The starting design is an antibody Fv whose heavy chain (HC) and light chain (LC) sit together against the strands and neighboring loops of a PRC-barrel domain-containing protein from Nitrososphaerota. All structures and binding effects described here are computed predictions, not measurements.

Target sequence: MQSSSEPAVLRWDRVIHKGVRTKDGMPLGNIASEEQDSIVVLGTRSRIYKIPKSRVESFDGSQVLVDIPAQEMGSYRV

Starting design: VH: QVQLVQSGAEVKKPGASVKVSCKAFGYKFKYGYIHWVRQAPGQGLEWVGWIIALLGKPNYAQKFQGRVTMTRDTSISTAYMELSRLRSDDTAVYYCARYQDDPTPNDIWGQGTMVTVSS VL: DIQMTQSPSSVSASVGDRVTIACRASESEIPEWNWYQQRPGKAPQLLIYAASNQTSGVPSRFSGSGSGTDFTLTINSLQPEDFATYYCQQEDFSTDTFGGGTKLEIK

Co-folded model of the target and the binder:
């Protein structure tokens, strides 16, 4: 499968269990699953986030960086 | 009002299994974790594991890996913890809990289920 | 799993005393650090969350602080209702761990 020269993530199944950081570098949680258009992220205190894959900025094999600042994460909470 | 109601006390022999239920009321059960924590008489709190109600996905403390199974049934807002190959040092009160931060950080704990393992 | 070392395991104190309870984690950068109070025969109750924030209804005499691997709970001017067992707890994004507990007894 041809990917673009700048895909944020090549294989979404590889992000499962990896950490997520907000745009401003705050650790948000770990990825529990990936869906067609989103990832499900588990935070502390029973927080669950559903984040659009389109907001994922990068993945370095260990951490996913999302283009959402920490103060806005409440709107992605389920 | 939000609450967790657990099944009643159990007396078991070594080698048996026990399954404790935890029914949730007054919140959207699907959108959270249920944690299981036990406490042997006169002893401290010991985290057993959690289950994500949305996904049915559990995670266990290393000590219990291979002996514990956590499940849930979202249609009746109930979580379950099953502990197998019981031994006397599994005698404890088993709590289910939901940690929350809405509207302000607080926890909801079940009343506890005493499991006694004796020969 | 992260190890939590809580000290002391018990303390004898009088009404009006100041008590400090310590916890140390085996790893740094703990995402969530909590303190619980437990009365005999009751489920634990969340007292302090995010290291230093009091849960609703918790008296101002309870304070939490710390950074890195070292966290403390301080109770100023003990009251009769404060004689209970206290636990620290960490949440990382995978597991929880409780400290061993500190039993606070009346002298």

Numbering runs sequentially along each chain, and residues without an HC or LC label belong to the target. The target's Arg45 lies between the antibody chains, forming salt bridges with HC Asp107 and LC Glu91. HC Tyr33, HC Trp50 and HC Ile52 gather around the target's Leu42, while LC Phe93 covers the stretch from Pro27 to Asn30. Each candidate is made from the best design so far, called the template, and compared with it.

The first candidate changes HC Gln100 to Val in CDR-H3, where the glutamine only grazes the target's Arg45. We'd expect this variant to bind on par with the template, which stays as it is. Valine makes no lasting contact, and the backbone hydrogen bond from HC Tyr99 to Ser46 is lost, apparently at little net cost.

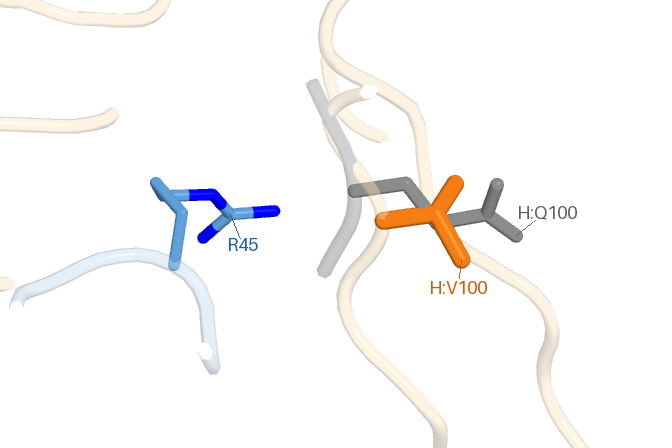
HC Gln100 to Val near Arg45, with the old side chain in gray, the new one in orange and the target in blue. Each close-up shows one of several predicted models, with close polar atoms joined by dashes; a bond that most other predictions lack is treated as absent in the text.

Next comes HC Gly32 to His in CDR-H1, at a glycine that brushes the target's Ser46 and Ile48. The predicted strength of binding persists, and the template is unchanged. Histidine only skims Ile48, so its ring seems to add little useful surface.

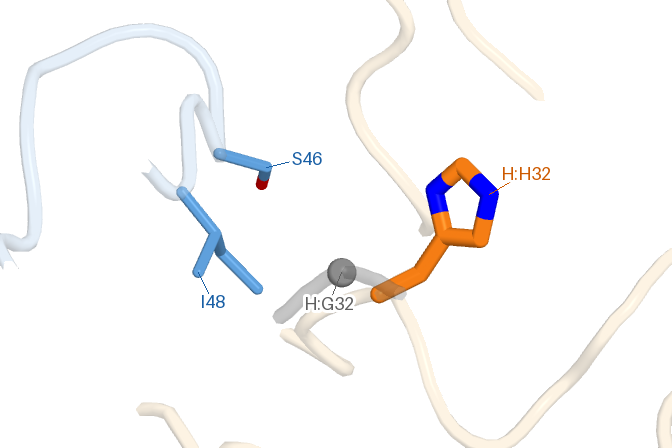
HC Gly32 to His, with the target's Ser46 and Ile48.

In CDR-H2, HC Leu54 to Met replaces a side chain in faint contact with the target's Ile48. This is likely a better binder, and it becomes the template. Methionine rests against Val40, suggesting that its longer, flexible chain reaches a hydrophobic patch that branched leucine cannot.

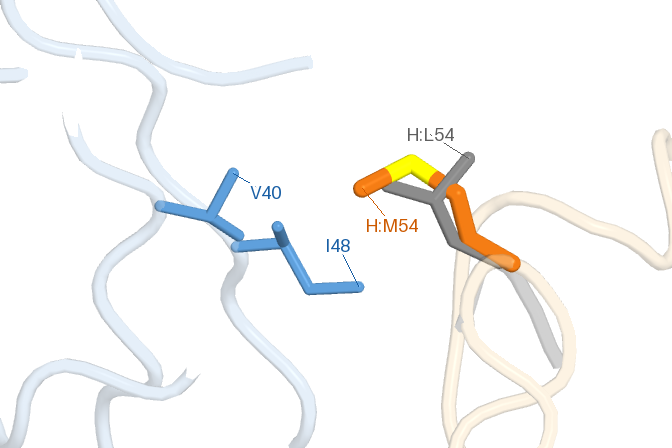
HC Leu54 to Met, with the target's Val40 and Ile48.

One position along, HC Leu55 to Ile alters a residue that lightly touches the target's Ala32, Ser33 and Val40. Predicted affinity sinks below the template's, so leucine stays. Isoleucine keeps only the slight contact with Ala32, perhaps because branching next to the backbone suits this surface less well.

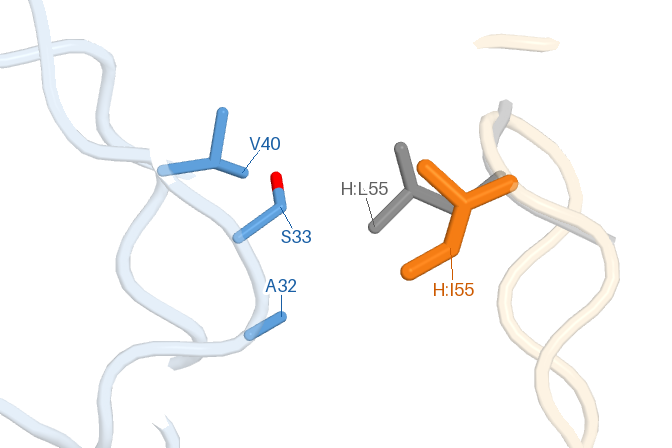
HC Leu55 to Ile, with the target's Ala32, Ser33 and Val40.

HC Gly32 to His now returns on the template carrying HC Met54, where the glycine still brushes the target's Ser46 and Ile48. We'd expect binding to match the template's, and the mutation is not kept. Histidine touches both residues just as lightly, which may be why so little changes.

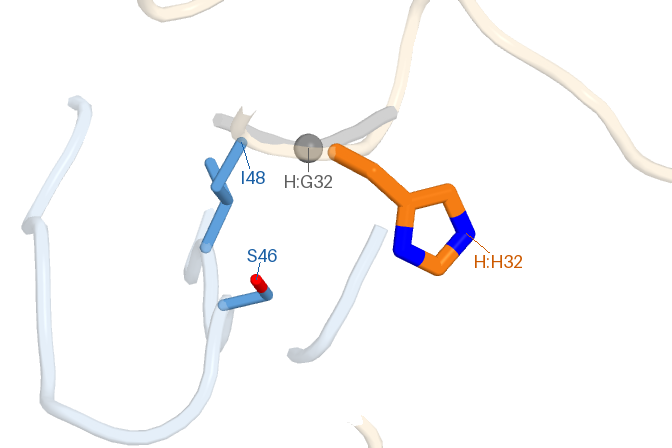
HC Gly32 to His, shown beside the target's Ser46 and Ile48.

LC Glu91 to Arg reverses a charge in CDR-L3. The glutamate lies against the target's Thr44 and Arg45, forming a salt bridge with the arginine and a hydrogen bond to its backbone. Computed binding strength shrinks sharply, and glutamate is retained. The variant cannot be placed reliably on the target, so its contacts are unknown, but trading attraction to Arg45 for repulsion is a plausible cause.

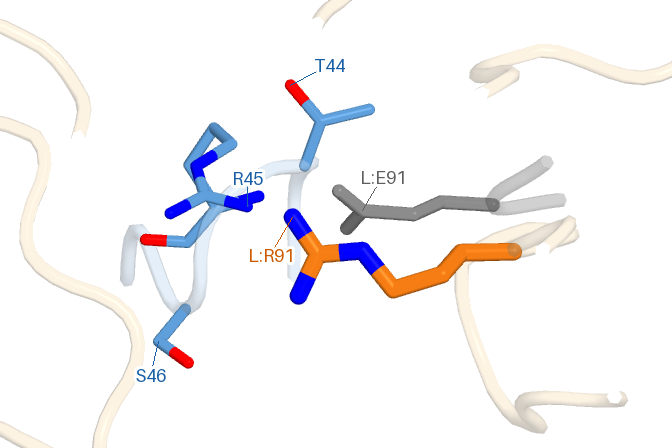
LC Glu91 to Arg, with the target's Thr44, Arg45 and Ser46.

HC Leu55 to Gly removes the side chain that skims the target's Ala32, Ser33 and Val40. The prediction is a poorer binder than the template, and it is set aside. Glycine has no stable contact, and although HC Ile52 now meets Ile48, HC Lys57 loses its hydrogen bond to the Ala32 backbone. Together with the isoleucine result, this suggests that leucine's shape helps seat the loop.

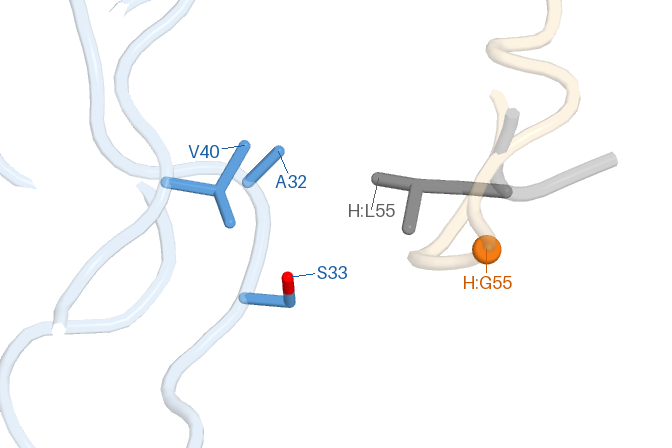
HC Leu55 to Gly, with the target's Ala32, Ser33 and Val40.

HC Tyr99 to Trp enlarges a CDR-H3 residue that leans on the target's Arg45 and hydrogen bonds to Ser46 through its own backbone. Modelled affinity stays about level, and the template keeps tyrosine. Tryptophan preserves both interactions, presumably because either ring can lie against arginine and the backbone bond needs no particular side chain.

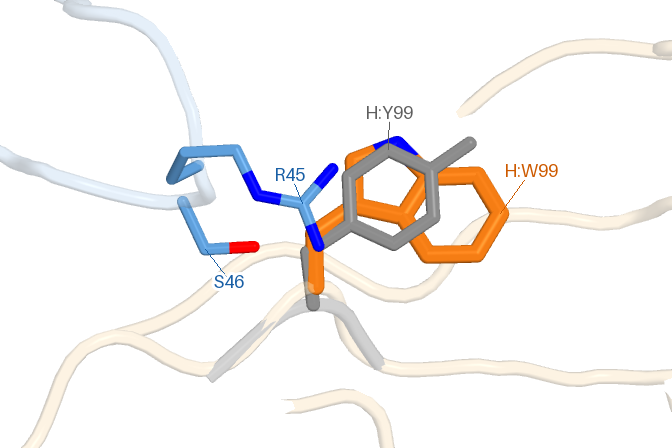
HC Tyr99 to Trp, with the target's Arg45 and Ser46.

Another candidate changes HC Tyr33 to Thr in CDR-H1. In the template, this tyrosine presses against the target's Leu42, Ser46 and Ile48 and hydrogen bonds to the Gly43 backbone. Affinity is expected to fall far below the template's, so the candidate is dropped. No dependable bound structure emerges, leaving the cause uncertain, though a small polar residue may be a poor partner for this partly hydrophobic patch.

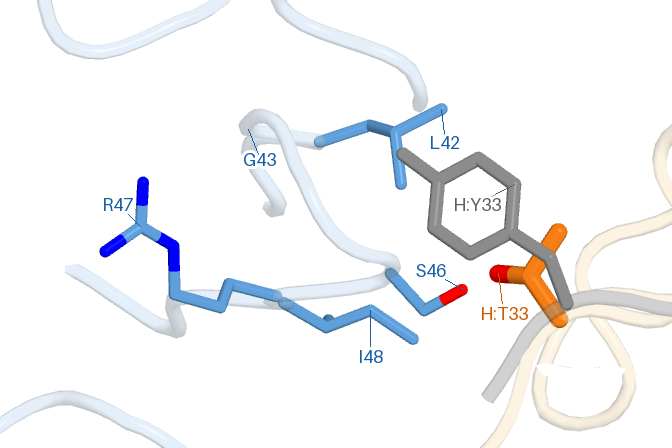
HC Tyr33 to Thr, with the target's Leu42, Gly43, Ser46 and Ile48.

LC Asn34 to Glu puts an acid in CDR-L1, where the asparagine just reaches the target's Arg45. Predicted binding strength shrinks, and asparagine stays. Glutamate also only grazes Arg45 and forms no salt bridge, while the HC Lys57 hydrogen bond to Ala32 disappears. A charge added near other acids may be costly if it finds no partner.

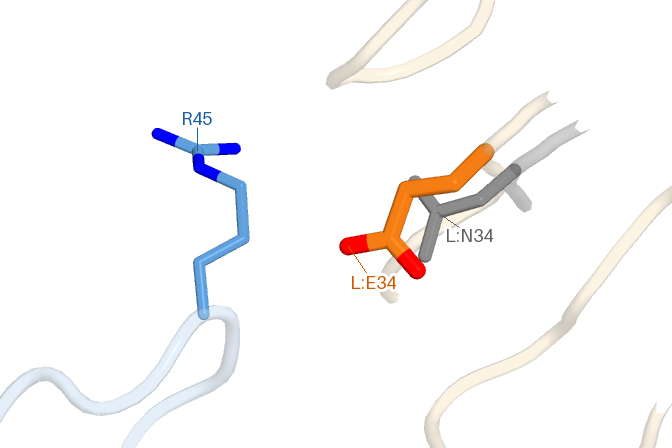
LC Asn34 to Glu, with the target's Arg45.

HC Asn106 to Gln lengthens a CDR-H3 side chain that has marginal contact with the target's Arg45. This is likely a poorer binder, and the template stands. Glutamine makes no persistent contact. Arg45 gains a salt bridge with LC Glu32 and packing from LC Tyr49, but loses its salt bridge with HC Asp107 and hydrogen bond with LC Tyr36. HC Asp101 also loses its bridge to Arg47. The asparagine may therefore act indirectly, by holding the loop in shape.

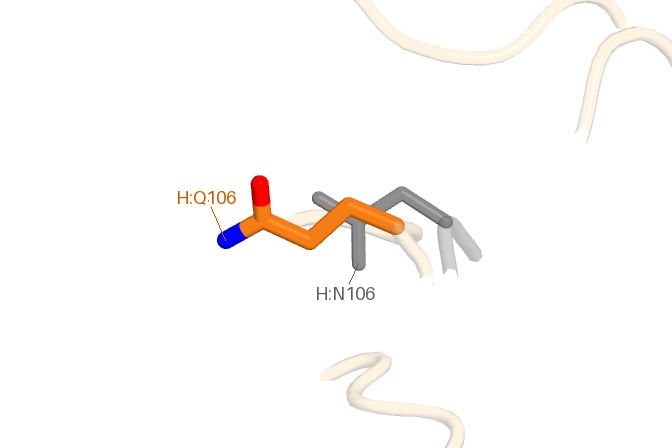
HC Asn106 to Gln in close-up.

HC Tyr33 to Ser revisits the ring that covers the target's Leu42, Ser46 and Ile48 and bonds to the Gly43 backbone. Computed affinity sinks below the template's, and the mutation is discarded. Serine only brushes Ser46. HC Leu55 settles onto Ala32, but the hydrogen bonds from HC Lys57 to Ala32 and from LC Ser94 to Asn30 go, as does the packing of LC Glu91 against Arg45. Serine probably offers too little nonpolar surface.

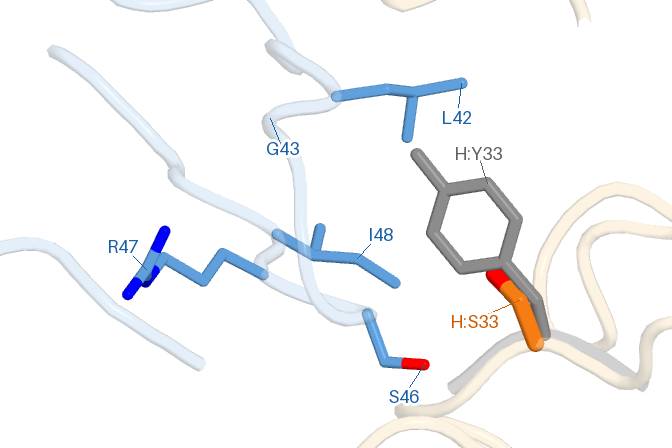
HC Tyr33 to Ser, with the target's Leu42, Gly43, Ser46 and Ile48.

HC Tyr33 to Val replaces the same tyrosine, with its contacts to the target's Leu42, Gly43, Ser46 and Ile48. We'd expect much stronger binding, and this candidate becomes the template, carrying HC Met54 with it. Valine nestles against Ser46 and Ile48 without the Gly43 hydrogen bond. HC Met54 now presses on Ile48 and HC Leu55 on Ala32 and Ser33, though LC Ser94 loses its bond to Asn30. A compact hydrophobic residue seems to let CDR-H2 settle closer. Threonine has nearly the same shape, with a hydroxyl in place of a methyl, which points to nonpolar character as the difference.

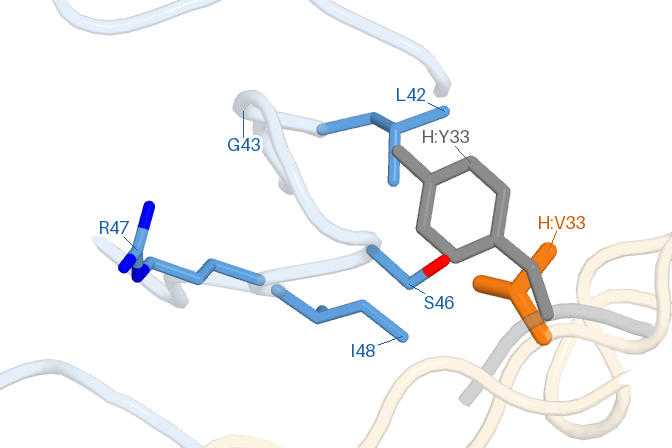
HC Tyr33 to Val, with the target's Leu42, Gly43, Ser46 and Ile48.

On this template, HC Asn106 to Ser shortens the residue at the edge of the target's Arg45. Modelled binding strength shrinks, so asparagine remains. Serine has no stable contact, and Arg45 again loses HC Asp107, pairing instead with HC Asp101 and LC Glu32 and meeting LC Tyr49. HC Tyr99 loses its packing against Ser46, and HC Asp101 against Arg77. Since longer and shorter replacements disturb Arg45 similarly, asparagine's geometry probably helps organize this site.

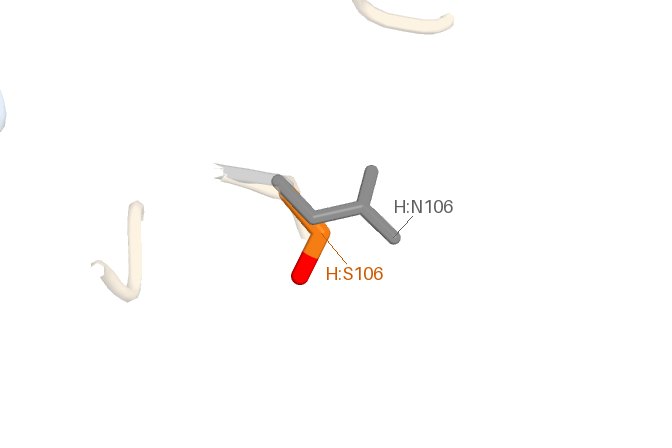
HC Asn106 to Ser in close-up.

HC Asp101 to Ser removes a CDR-H3 acid that forms salt bridges with the target's Arg47 and Arg77 and also rests against the latter. The variant is likely on par with the template and is not adopted. Serine lies against Arg47, HC Tyr99 loses its packing with Ser46, and HC Asp102 picks up a salt bridge to Arg77. That neighboring acid may compensate for the missing charge.

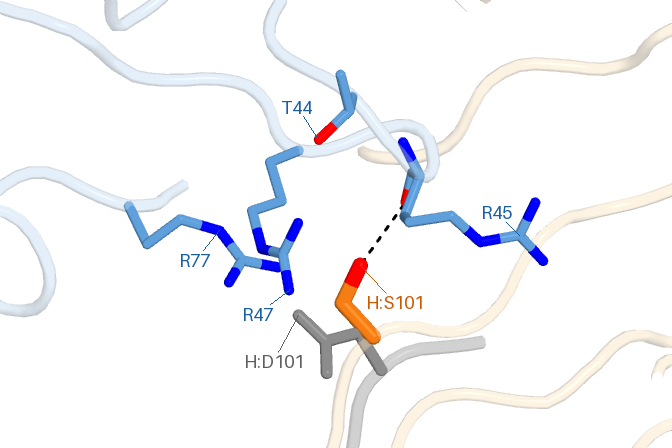
HC Asp101 to Ser, with the target's Thr44, Arg45, Arg47 and Arg77.

HC Asp107 to Glu adds a methylene to the CDR-H3 acid that pairs with the target's Arg45. Predicted affinity sinks far below the template's, and aspartate is kept. Glutamate holds no lasting contact. Arg45 gains interactions with HC Tyr99, LC Glu32 and LC Tyr49 but loses the LC Tyr36 hydrogen bond and LC Glu91 packing, while HC Tyr99 no longer rests on Ser46. The original salt bridge appears to depend on reach as well as charge.

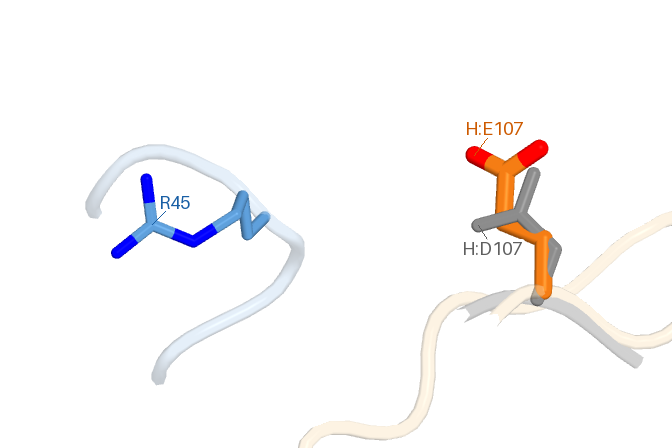
HC Asp107 to Glu, with the target's Arg45.

HC Gly32 to Leu adds a hydrophobic side chain where glycine now skims only the target's Ile48. We'd expect weaker binding than the template's, so glycine stays. Leucine finds no steady partner, and the contacts do not explain why it costs something when histidine, on earlier templates, did not.

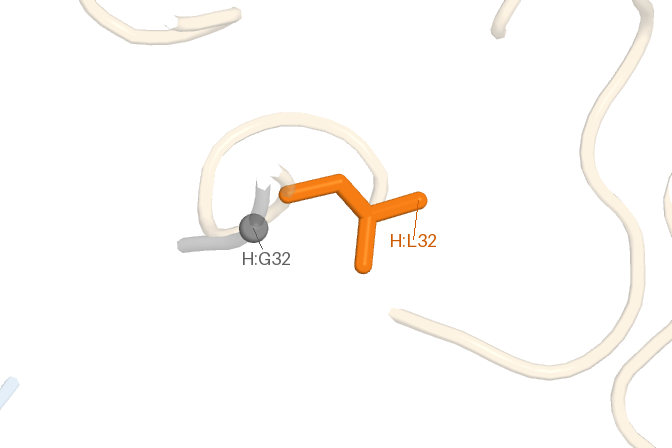
HC Gly32 to Leu in close-up.

LC Phe93 to Gln exchanges the CDR-L3 ring that spreads over the target's Pro27, Leu28, Gly29, Asn30, Gly43 and Thr44. Computed binding strength shrinks greatly, and phenylalanine is retained. Glutamine still meets Gly29, Asn30 and Thr44, and it hydrogen bonds to the Leu28 backbone and, through its own backbone, to Asn30. Elsewhere, HC Asp101 loses its packing against Arg77. The new polar bonds apparently cannot replace broad coverage by a flat ring.

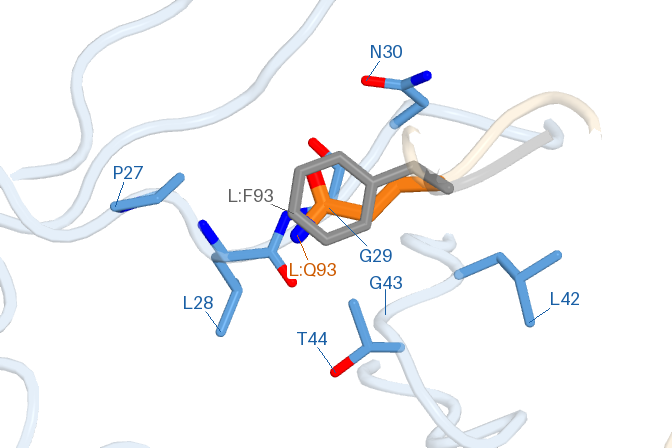
LC Phe93 to Gln, with the target's Pro27 through Asn30 and Leu42 through Thr44.

The best design overall combines HC Leu54 to Met with HC Tyr33 to Val. It is predicted to bind far better than the starting design, with moderate confidence in its modelled interface.

Final design: VH: QVQLVQSGAEVKKPGASVKVSCKAFGYKFKYGVIHWVRQAPGQGLEWVGWIIAMLGKPNYAQKFQGRVTMTRDTSISTAYMELSRLRSDDTAVYYCARYQDDPTPNDIWGQGTMVTVSS VL: DIQMTQSPSSVSASVGDRVTIACRASESEIPEWNWYQQRPGKAPQLLIYAASNQTSGVPSRFSGSGSGTDFTLTINSLQPEDFATYYCQQEDFSTDTFGGGTKLEIK

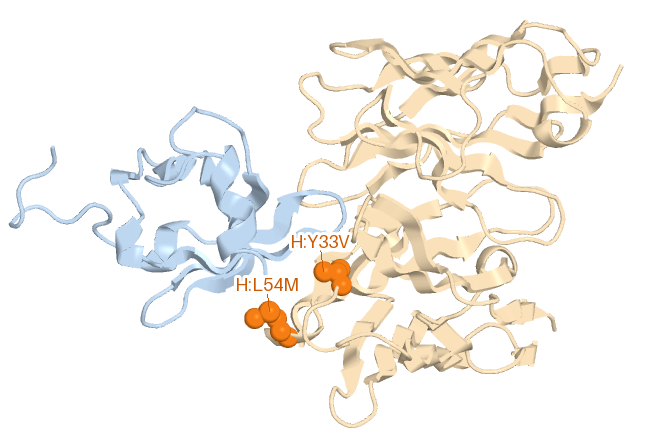
The whole final complex, with the target in pale blue, the binder in pale orange, and HC Val33 and HC Met54 as orange spheres.

Against this target, the predictions favor a precisely shaped acidic site for Arg45. LC Glu91 and the short HC Asp107 supply the charge, HC Tyr99 provides an aromatic wall where tryptophan also serves, LC Tyr36 adds a hydrogen bond, and HC Asn106 probably supports the arrangement. Around that site they favor nonpolar packing: the ring of LC Phe93 over Pro27 through Asn30, compact HC Val33 against Ser46 and Ile48, flexible HC Met54 on Ile48, and HC Leu55 on Ala32 and Ser33. HC Trp50 and HC Ile52 cover Leu42, though neither is varied here. HC Gln100 and HC Asp101 each tolerate the replacement tried.

The predictions argue against a positive charge at LC position 91, an extra acid at LC position 34, a longer acid at HC position 107 and a change in length at HC position 106. They also disfavor small polar residues at HC position 33, glutamine at LC position 93, isoleucine or glycine at HC position 55, and leucine at HC position 32.